The starting design is a nanobody that, as modelled, lays its three CDR loops across a largely helical face of its target, a YlxR domain-containing protein from an unclassified Candidatus Arthromitus.

Target: MKAKGILIRKCIGCNERKNKNELIRICRTTSNSVEIDLTYKMEGRGAYICNNNLTCLNDSIKFNKISRALKVEIPSEIVTELQKRIDKF

Starting nanobody: DVQLVESGGGVVQPGGSLRLSCVASGYTGDFFLMGWYRQAPGKEREKVAHILTGGYTDYADSAKGRFTISRDESKNTVYLQMNSLRPEDTAAYYCRAFSASGNAYYWGQGTLVTVSS

Folding the sequences together gives this model.
């Protein structure tokens, strides 16, 4: 049974389970680069964060949750890009 | 009630410098984002710079190399050091902040910057 379990992931910020379309995927690729994965299908280790809640991003930065989930340091450019995508001002 | 109060605006000659300050009051938590926007007469408000928790900065192209944003988290204060000012920098400058605990944005009332010879 594919649909429900495949589409649900946990936000590392708030720990709530949500549909993938409510989340941004951050991927450590097989070459160990860190990228924002707009397809949700890039090969590599992924972490998910709410796409509409700057508080989730704040908590993730404050407690180093993205780096811990991906087991790699997160480039500052990725943090800035996440902020811009979540803050659609 | 959270209030953002800007100061440091004024009149300077081209090439001059100003340092803007924005102090938050009525708030006991942390701001995730603090920053500066500006609005020249007859134009839309535009971002100048912001700084996030952790010290991550972002600048508009017009500010890069001339302006420096910084913050003092212990005082809930954000600064904008503006160097090499030009007449086109003339605008009202507004402080903006996002409260993570309040899940809300706040704006200051603005401080005027005039660059003229």
């Amino acid at each position: 049974m594919k649909a429900k379990g495949i589409l649900i992931r946990k936000c590392i910020g708030c720990n709530e389970r949500k549909n993938k379309n409510e989340l941004i995927r951050i991927c450590r690729t097989t070459s160990n680069s860190v990228e924002i994965d707009l397809t949700y299908k890039m090969e590599g280790r992924g972490a998910y964060i709410c796409n509409n809640n700057l508080t989730c991003l704040n908590d993730s930065i404050k407690f180093n949750k993205i780096s811990r989930a991906l087991k790699v340091e997160i480039p500052s450019e990725i943090v800035t890009e996440l902020q811009k995508r979540i803050d659609k001002f | 009630d959270v209030q953002l109060v800007e100061s440091g605006g004024g009149v300077v000659q081209p090439g001059g410098s100003l340092r803007l300050s924005c102090v938050a009051s009525g708030y006991t938590g942390d701001f995730f984002l603090m920053g500066w926007y500006r609005q020249a007469p007859g134009k839309e408000r535009e971002k100048v710079a912001h700084i996030l928790t952790g010290g991550y900065t972002d600048y508009a192209d017009s500010a890069k190399g001339r302006f420096t944003i910084s913050r003092d988290e212990s005082k809930n204060t954000v600064y904008l050091q503006m160097n090499s000012l030009r007449p086109e920098d003339t605008a009202a400058y507004y402080c903006r902040a996002f409260s993570a605990s309040g899940n809300a944005y706040y704006w200051g009332q603005g401080t005027l910057v005039t660059v003229s010879s």

Numbering runs sequentially along each chain, without an antibody scheme. In CDR1, the binder's Phe32 rests on the target's Leu54, Leu57, Asn58 and Ile61. CDR2 reaches from the target's Asn58 to its helix bearing Ser76, Val79, Thr80, Gln83 and Lys84, while CDR3 meets its Leu54, Thr55, Asn58 and Asp87.

All structures and binding effects here are computed estimates that only experiments could confirm. Each mutant is built on the baseline, the best design so far, and compared with it.

## Mutant 1

Y56L replaces the binder's Tyr56, which lies against the target's Ser76 and Val79. R96Y replaces a CDR3 arginine that grazes the target's Asp87. Is the pair positive, negative or null for affinity?

Result: Strongly negative, by prediction, so the baseline stays. No reliable binding mode emerges. Leucine may cover the helix less well than a ring, and tyrosine removes a positive charge near an acid.

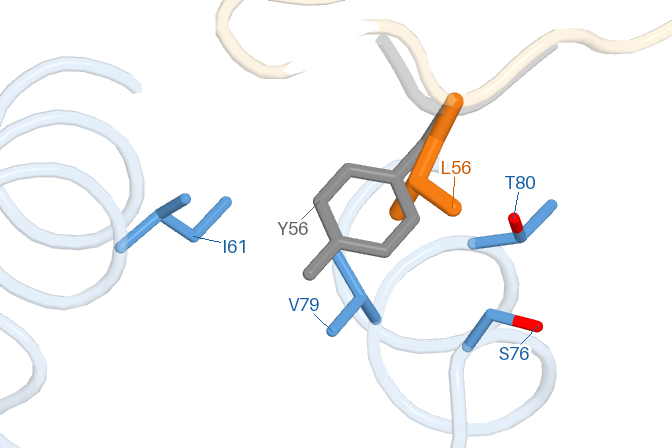
Y56L overlaid on the baseline pose near Ser76 and Val79, with the old side chain gray, the new one orange and target residues blue. Here and below, any dashes link polar atoms that lie close in one sampled model; the discussion ignores those that don't recur across predictions.

## Mutant 2

Y56P changes the same tyrosine, and F98I replaces a CDR3 phenylalanine resting on the target's Leu54. How do they affect binding?

Result: They are predicted to impair it severely and are dropped. The complex becomes uncertain. Two aromatic contacts are removed at once, and proline may also distort the CDR2 backbone.

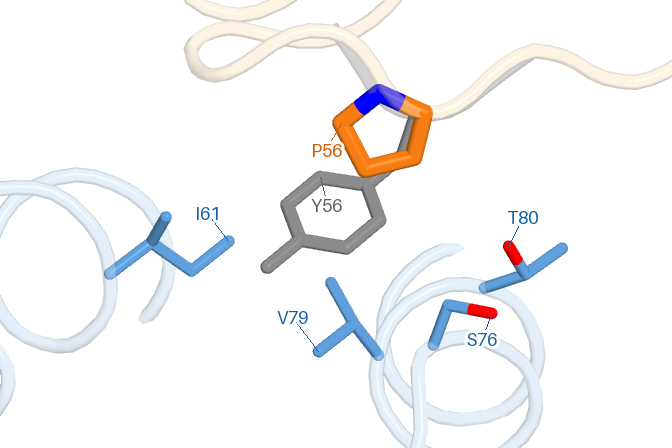
Y56P overlaid on the baseline pose, beside the target's Ser76 and Val79.

## Mutant 3

Y56T comes with Y105M, which replaces a CDR3 tyrosine that touches the target's Leu54 and hydrogen-bonds to its Asp87. What does this do to binding?

Result: It weakens predicted binding greatly, and the baseline stands. The nanobody finds no convincing position. Threonine has a much shorter reach than tyrosine, and methionine cannot donate that hydrogen bond.

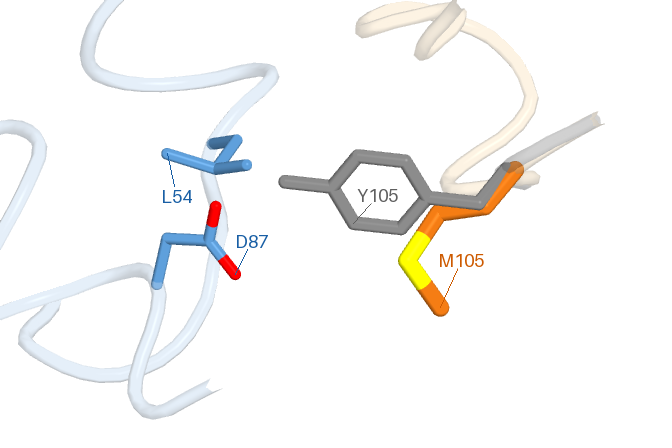
Y105M overlaid on the baseline pose, near the target's Leu54 and Asp87.

## Mutant 4

N103Q lengthens a CDR3 residue that brushes the target's Asn53 and Thr55. Y105H puts a smaller ring at the contact with its Leu54 and Asp87. Positive, negative or null for affinity?

Result: Positive, most likely, and this mutant becomes the baseline. Both new side chains touch the target only lightly. However, the binder's Arg96 now forms a salt bridge with the target's Asp87, and its Ala100 settles against Thr55. Two links disappear: binder Asp30 to target Lys62, and binder Thr53 to target Asn58. Perhaps the smaller ring lets the arginine reach the acid, though neither replacement is tested alone.

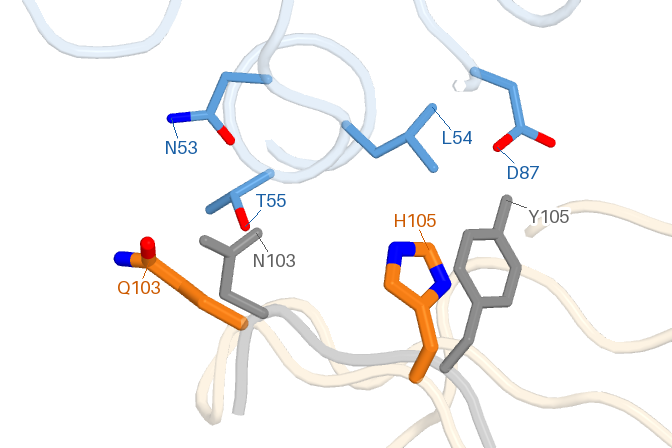
Y105H and N103Q with the target's Asn53, Leu54, Thr55 and Asp87.

## Mutant 5

D30G replaces a CDR1 aspartate that now has no lasting contact. D58N neutralizes the CDR2 aspartate paired with the target's Lys84. How does binding respond?

Result: It is computed to suffer badly, and the mutant is set aside. Without a dependable pose, the cause is unclear. Glycine could loosen CDR1, and two negative charges are removed together.

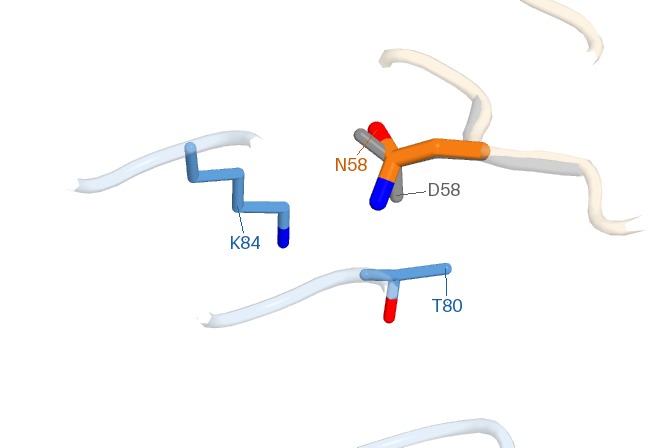
D58N overlaid on the baseline pose, near the target's Thr80 and Lys84.

## Mutant 6

F32N replaces the ring lying on the target's Leu54, Leu57, Asn58 and Ile61. A100T enlarges an alanine that sits against the target's Thr55 and Asn58, with a backbone hydrogen bond to Thr55. What happens to binding?

Result: It weakens sharply in the prediction, so the baseline holds. The docking is unreliable. A small amide probably suits this mostly hydrophobic patch poorly, and branched threonine may crowd the backbone bond.

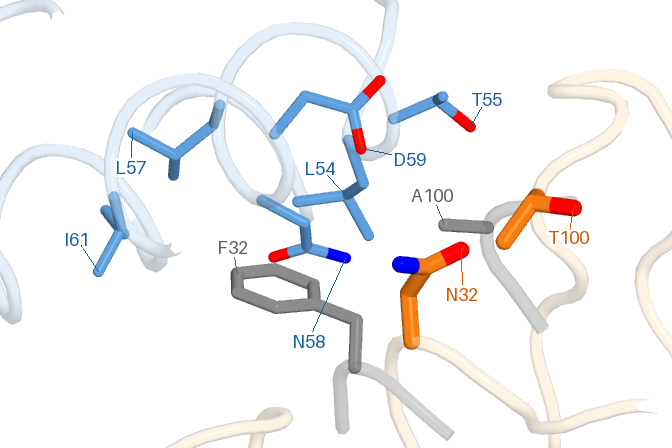
F32N and A100T beside the target's Leu54, Thr55, Leu57, Asn58 and Ile61.

## Mutant 7

L33V shortens a CDR1 leucine that leans on the target's Gln83. D58R reverses the charge facing its Lys84. Would you rate this positive, negative or null?

Result: Very negative for predicted affinity, and both are discarded. No clear complex forms in the model. Arginine may repel the lysine, while valine may fall short of the glutamine.

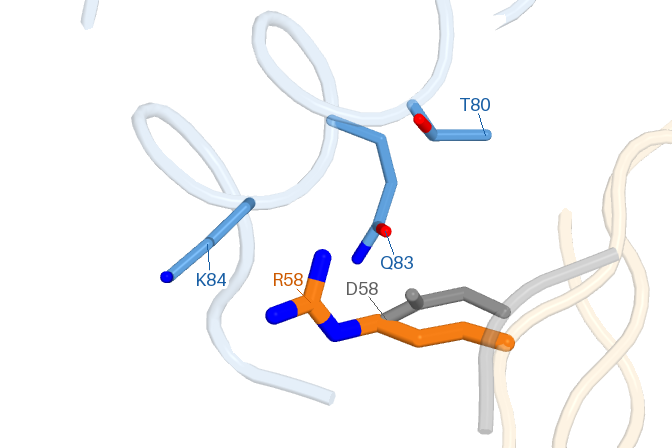
D58R near the target's Thr80, Gln83 and Lys84.

## Mutant 8

A100N changes the alanine against the target's Thr55 and Asn58. H105M replaces the histidine skimming its Leu54 and Asp87. What is the effect on binding?

Result: A heavy impairment is expected, leaving the baseline unchanged. The pose is again uncertain. Position 100 may have little spare room, but methionine at 105 has now also appeared in two unfavorable pairs.

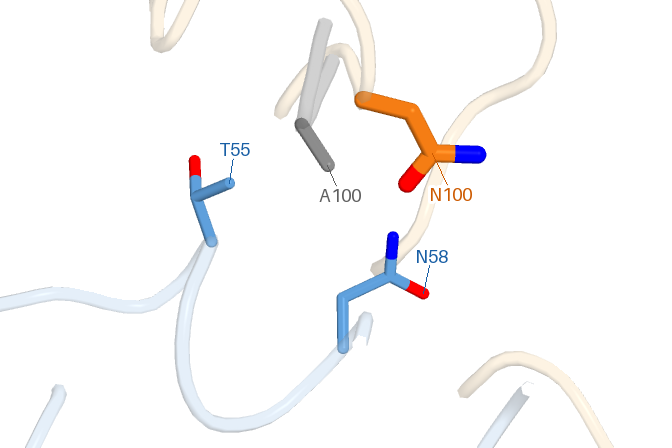
A100N beside the target's Thr55 and Asn58.

## Mutant 9

In CDR2, H50T replaces a histidine hydrogen-bonded to the target's Gln83, and T53I replaces a threonine that just reaches its Asn58 and Ile61. What do these do to binding?

Result: They strengthen predicted binding and join the baseline. The binder's Thr50 keeps the bond to Gln83, and its Ile53 packs against the target's Ile61 and Lys62. Added nonpolar contact is a plausible reason, although the two replacements share the credit.

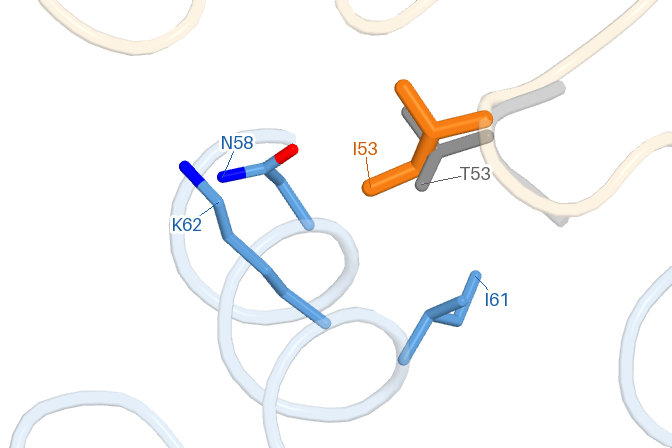
T53I with the target's Asn58, Ile61 and Lys62.

## Mutant 10

I53V trims one carbon from that contact with the target's Ile61 and Lys62. R96I replaces the arginine that pairs with its Asp87 and rests on its Phe89. Is this positive, negative or null for affinity?

Result: Negative by a wide margin, the prediction says, and the baseline remains. Val53 makes only glancing contacts. Ile96 still meets Phe89 but cannot form the salt bridge, and the binder's Thr50 loses its bond to Gln83. A new hydrogen bond from the binder's His105 to Asp87 apparently cannot make up for these losses.

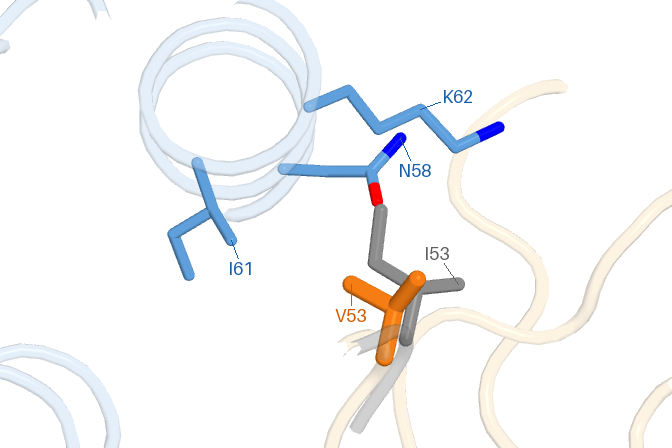
I53V with the target's Asn58, Ile61 and Lys62.

## Mutant 11

F32Q and Y56N put amides in place of two rings, the first on the target's Leu54, Leu57, Asn58 and Ile61, the second on its Ser76 and Val79. How does binding fare?

Result: It is greatly impaired in the model, so neither is kept. No trustworthy pose remains. Glutamine is longer than the asparagine tried at 32, but probably just as ill suited to covering leucines.

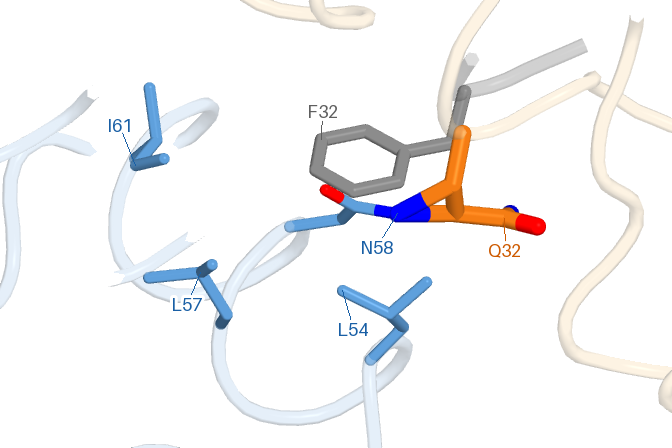
F32Q among the target's Leu54, Leu57, Asn58 and Ile61.

## Mutant 12

I53A cuts back the side chain on the target's Ile61 and Lys62. Y56F removes only the hydroxyl from the ring on its Ser76 and Val79. What does this do to binding?

Result: Predicted binding becomes far weaker, and the baseline stays. The nanobody's placement is doubtful. Lost packing at 53 could be responsible, so this does not show that the hydroxyl is needed.

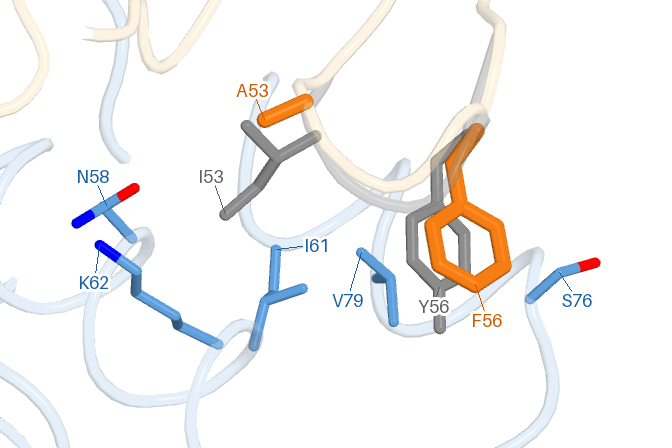
Y56F and I53A overlaid on the baseline pose, near the target's Ile61, Lys62, Ser76 and Val79.

## Mutant 13

L52S replaces a CDR2 leucine resting on the target's Gln83. I53L moves the branch of the side chain against its Ile61 and Lys62. Positive, negative or null?

Result: Most likely strongly negative, and the pair is dropped. The model settles on no firm arrangement. Serine offers little surface to the glutamine, and leucine may fit differently from isoleucine.

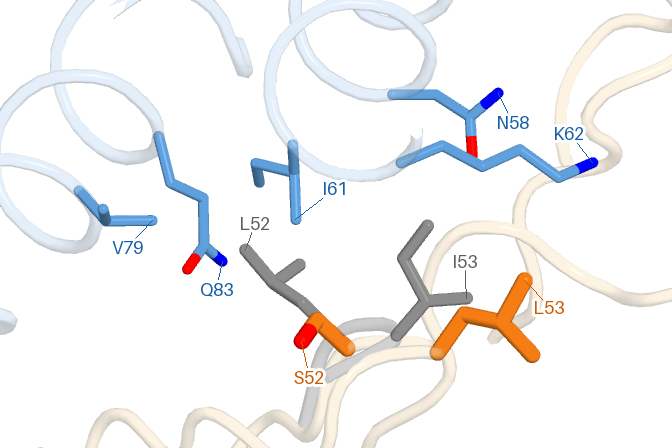
L52S and I53L overlaid on the baseline pose, near the target's Ile61, Lys62 and Gln83.

## Mutant 14

L33R and T50N change two partners of the target's Gln83, a leucine that packs against it and a threonine that hydrogen-bonds to it. How is binding affected?

Result: It is predicted to be much impaired, and the baseline holds. No credible pose is found. Asparagine can form hydrogen bonds, so burying a long, charged arginine may be the greater problem.

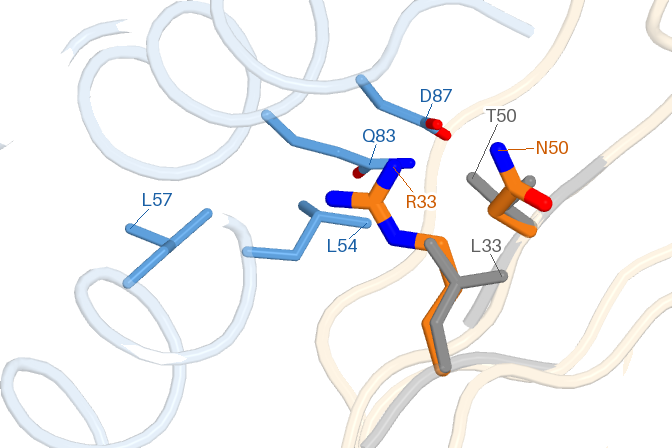
L33R and T50N overlaid on the baseline pose, near the target's Leu54, Leu57, Gln83 and Asp87.

## Mutant 15

Y56I replaces the tyrosine on the target's Ser76 and Val79. Q103Y replaces the glutamine grazing its Thr55. What happens to binding?

Result: It weakens markedly in the calculation, and neither is retained. Ile56 keeps both contacts and Tyr103 packs against Thr55. Yet the binder's Thr50 loses its bond to the target's Gln83, and its Asp58 loses the salt bridge to Lys84, which suggests that CDR2 has shifted.

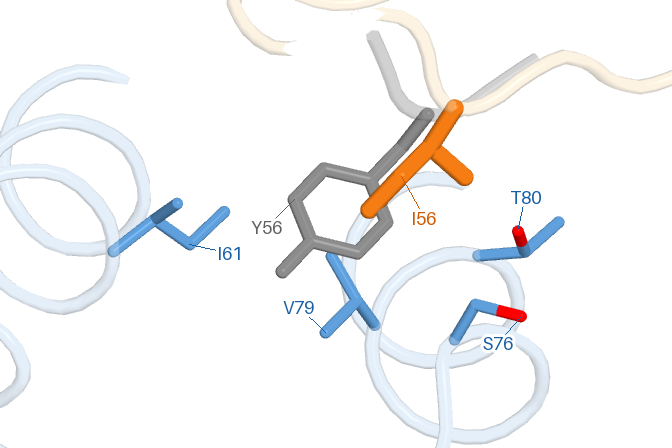
Y56I with the target's Ile61, Ser76, Val79 and Thr80.

## Mutant 16

D58N replaces the aspartate that touches the target's Thr80 and forms a salt bridge with its Lys84. G102L replaces a CDR3 glycine with no persistent contact. Is the pair positive, negative or null for affinity?

Result: Positive, by prediction, making this the new baseline. The binder's Asn58 still lies against Thr80 and Lys84, without the salt bridge, and Leu102 has no steady partner. The contacts do not explain the gain. D58N also appeared in mutant 5, so its effect there may have depended on D30G or on the earlier baseline.

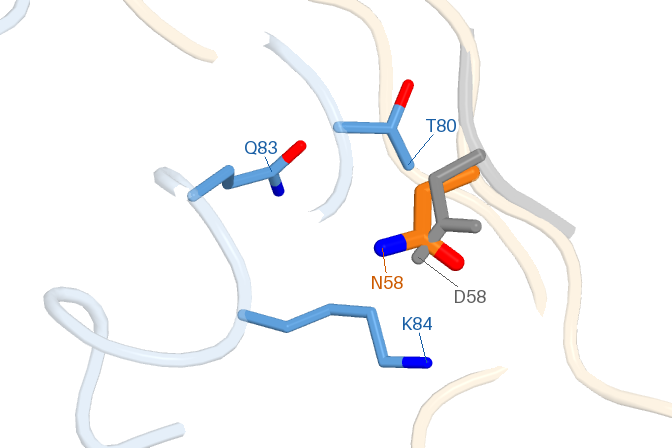
D58N with the target's Thr80, Gln83 and Lys84.

## Mutant 17

Y56R puts a charge at the contact with the target's Ser76 and Val79. F98L replaces the ring on its Leu54. What do they do to binding?

Result: They are expected to impair it severely, and the baseline is kept. The binding mode becomes uncertain. Flexible arginine and smaller leucine may be poor substitutes for two flat rings.

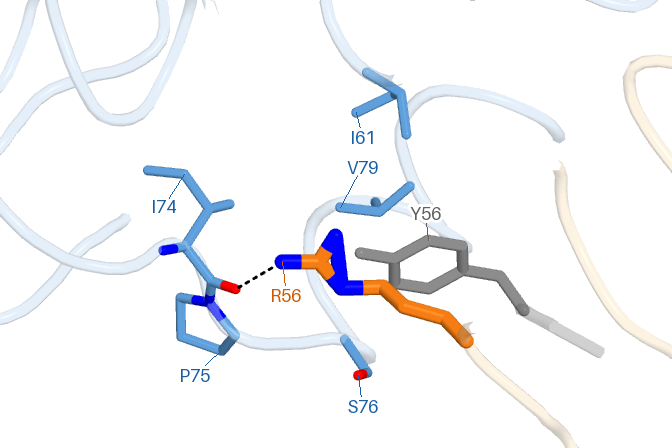
Y56R near the target's Ile61, Ser76 and Val79.

## The resulting design

The best design is mutant 16, which carries H50T, T53I, D58N, G102L, N103Q and Y105H. It is predicted to bind far better than the start, with a confidently modelled interface.

Final nanobody: DVQLVESGGGVVQPGGSLRLSCVASGYTGDFFLMGWYRQAPGKEREKVATILIGGYTNYADSAKGRFTISRDESKNTVYLQMNSLRPEDTAAYYCRAFSASLQAHYWGQGTLVTVSS

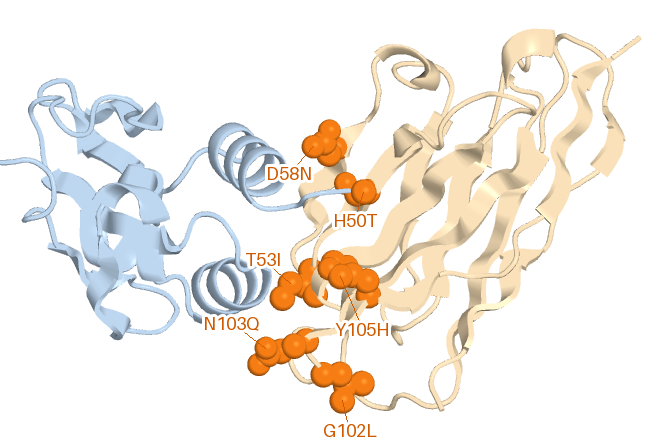
The final complex, with the target pale blue, the binder pale orange and side chains that differ from the start as orange spheres.

## What this target wants

Because replacements come in pairs, preferences at single positions are inferences. The predictions favor aromatic binder residues on the target's helices: Phe32 over Leu54, Leu57, Asn58 and Ile61, Phe98 on Leu54, and Tyr56 on Ser76 and Val79. The target's Gln83 is best met by the binder's Leu33 and Leu52, with a hydrogen bond from Thr50. The binder's Ala100 keeps its backbone close to the target's Thr55.

At the target's loop, the predictions favor the binder's Arg96 paired with Asp87, while Arg96, His105 and the framework residues Tyr37 and Trp107 gather around Phe89. Binder position 58 can be aspartate or, in the final setting, neutral asparagine. Isoleucine is the favored residue at binder position 53, although it is not among the final model's main contacts.

The predictions argue against replacing the binder's Phe32, Tyr56, Arg96 or Phe98, enlarging Ala100, shortening the leucines around the target's Gln83, or placing a positive charge opposite its Lys84.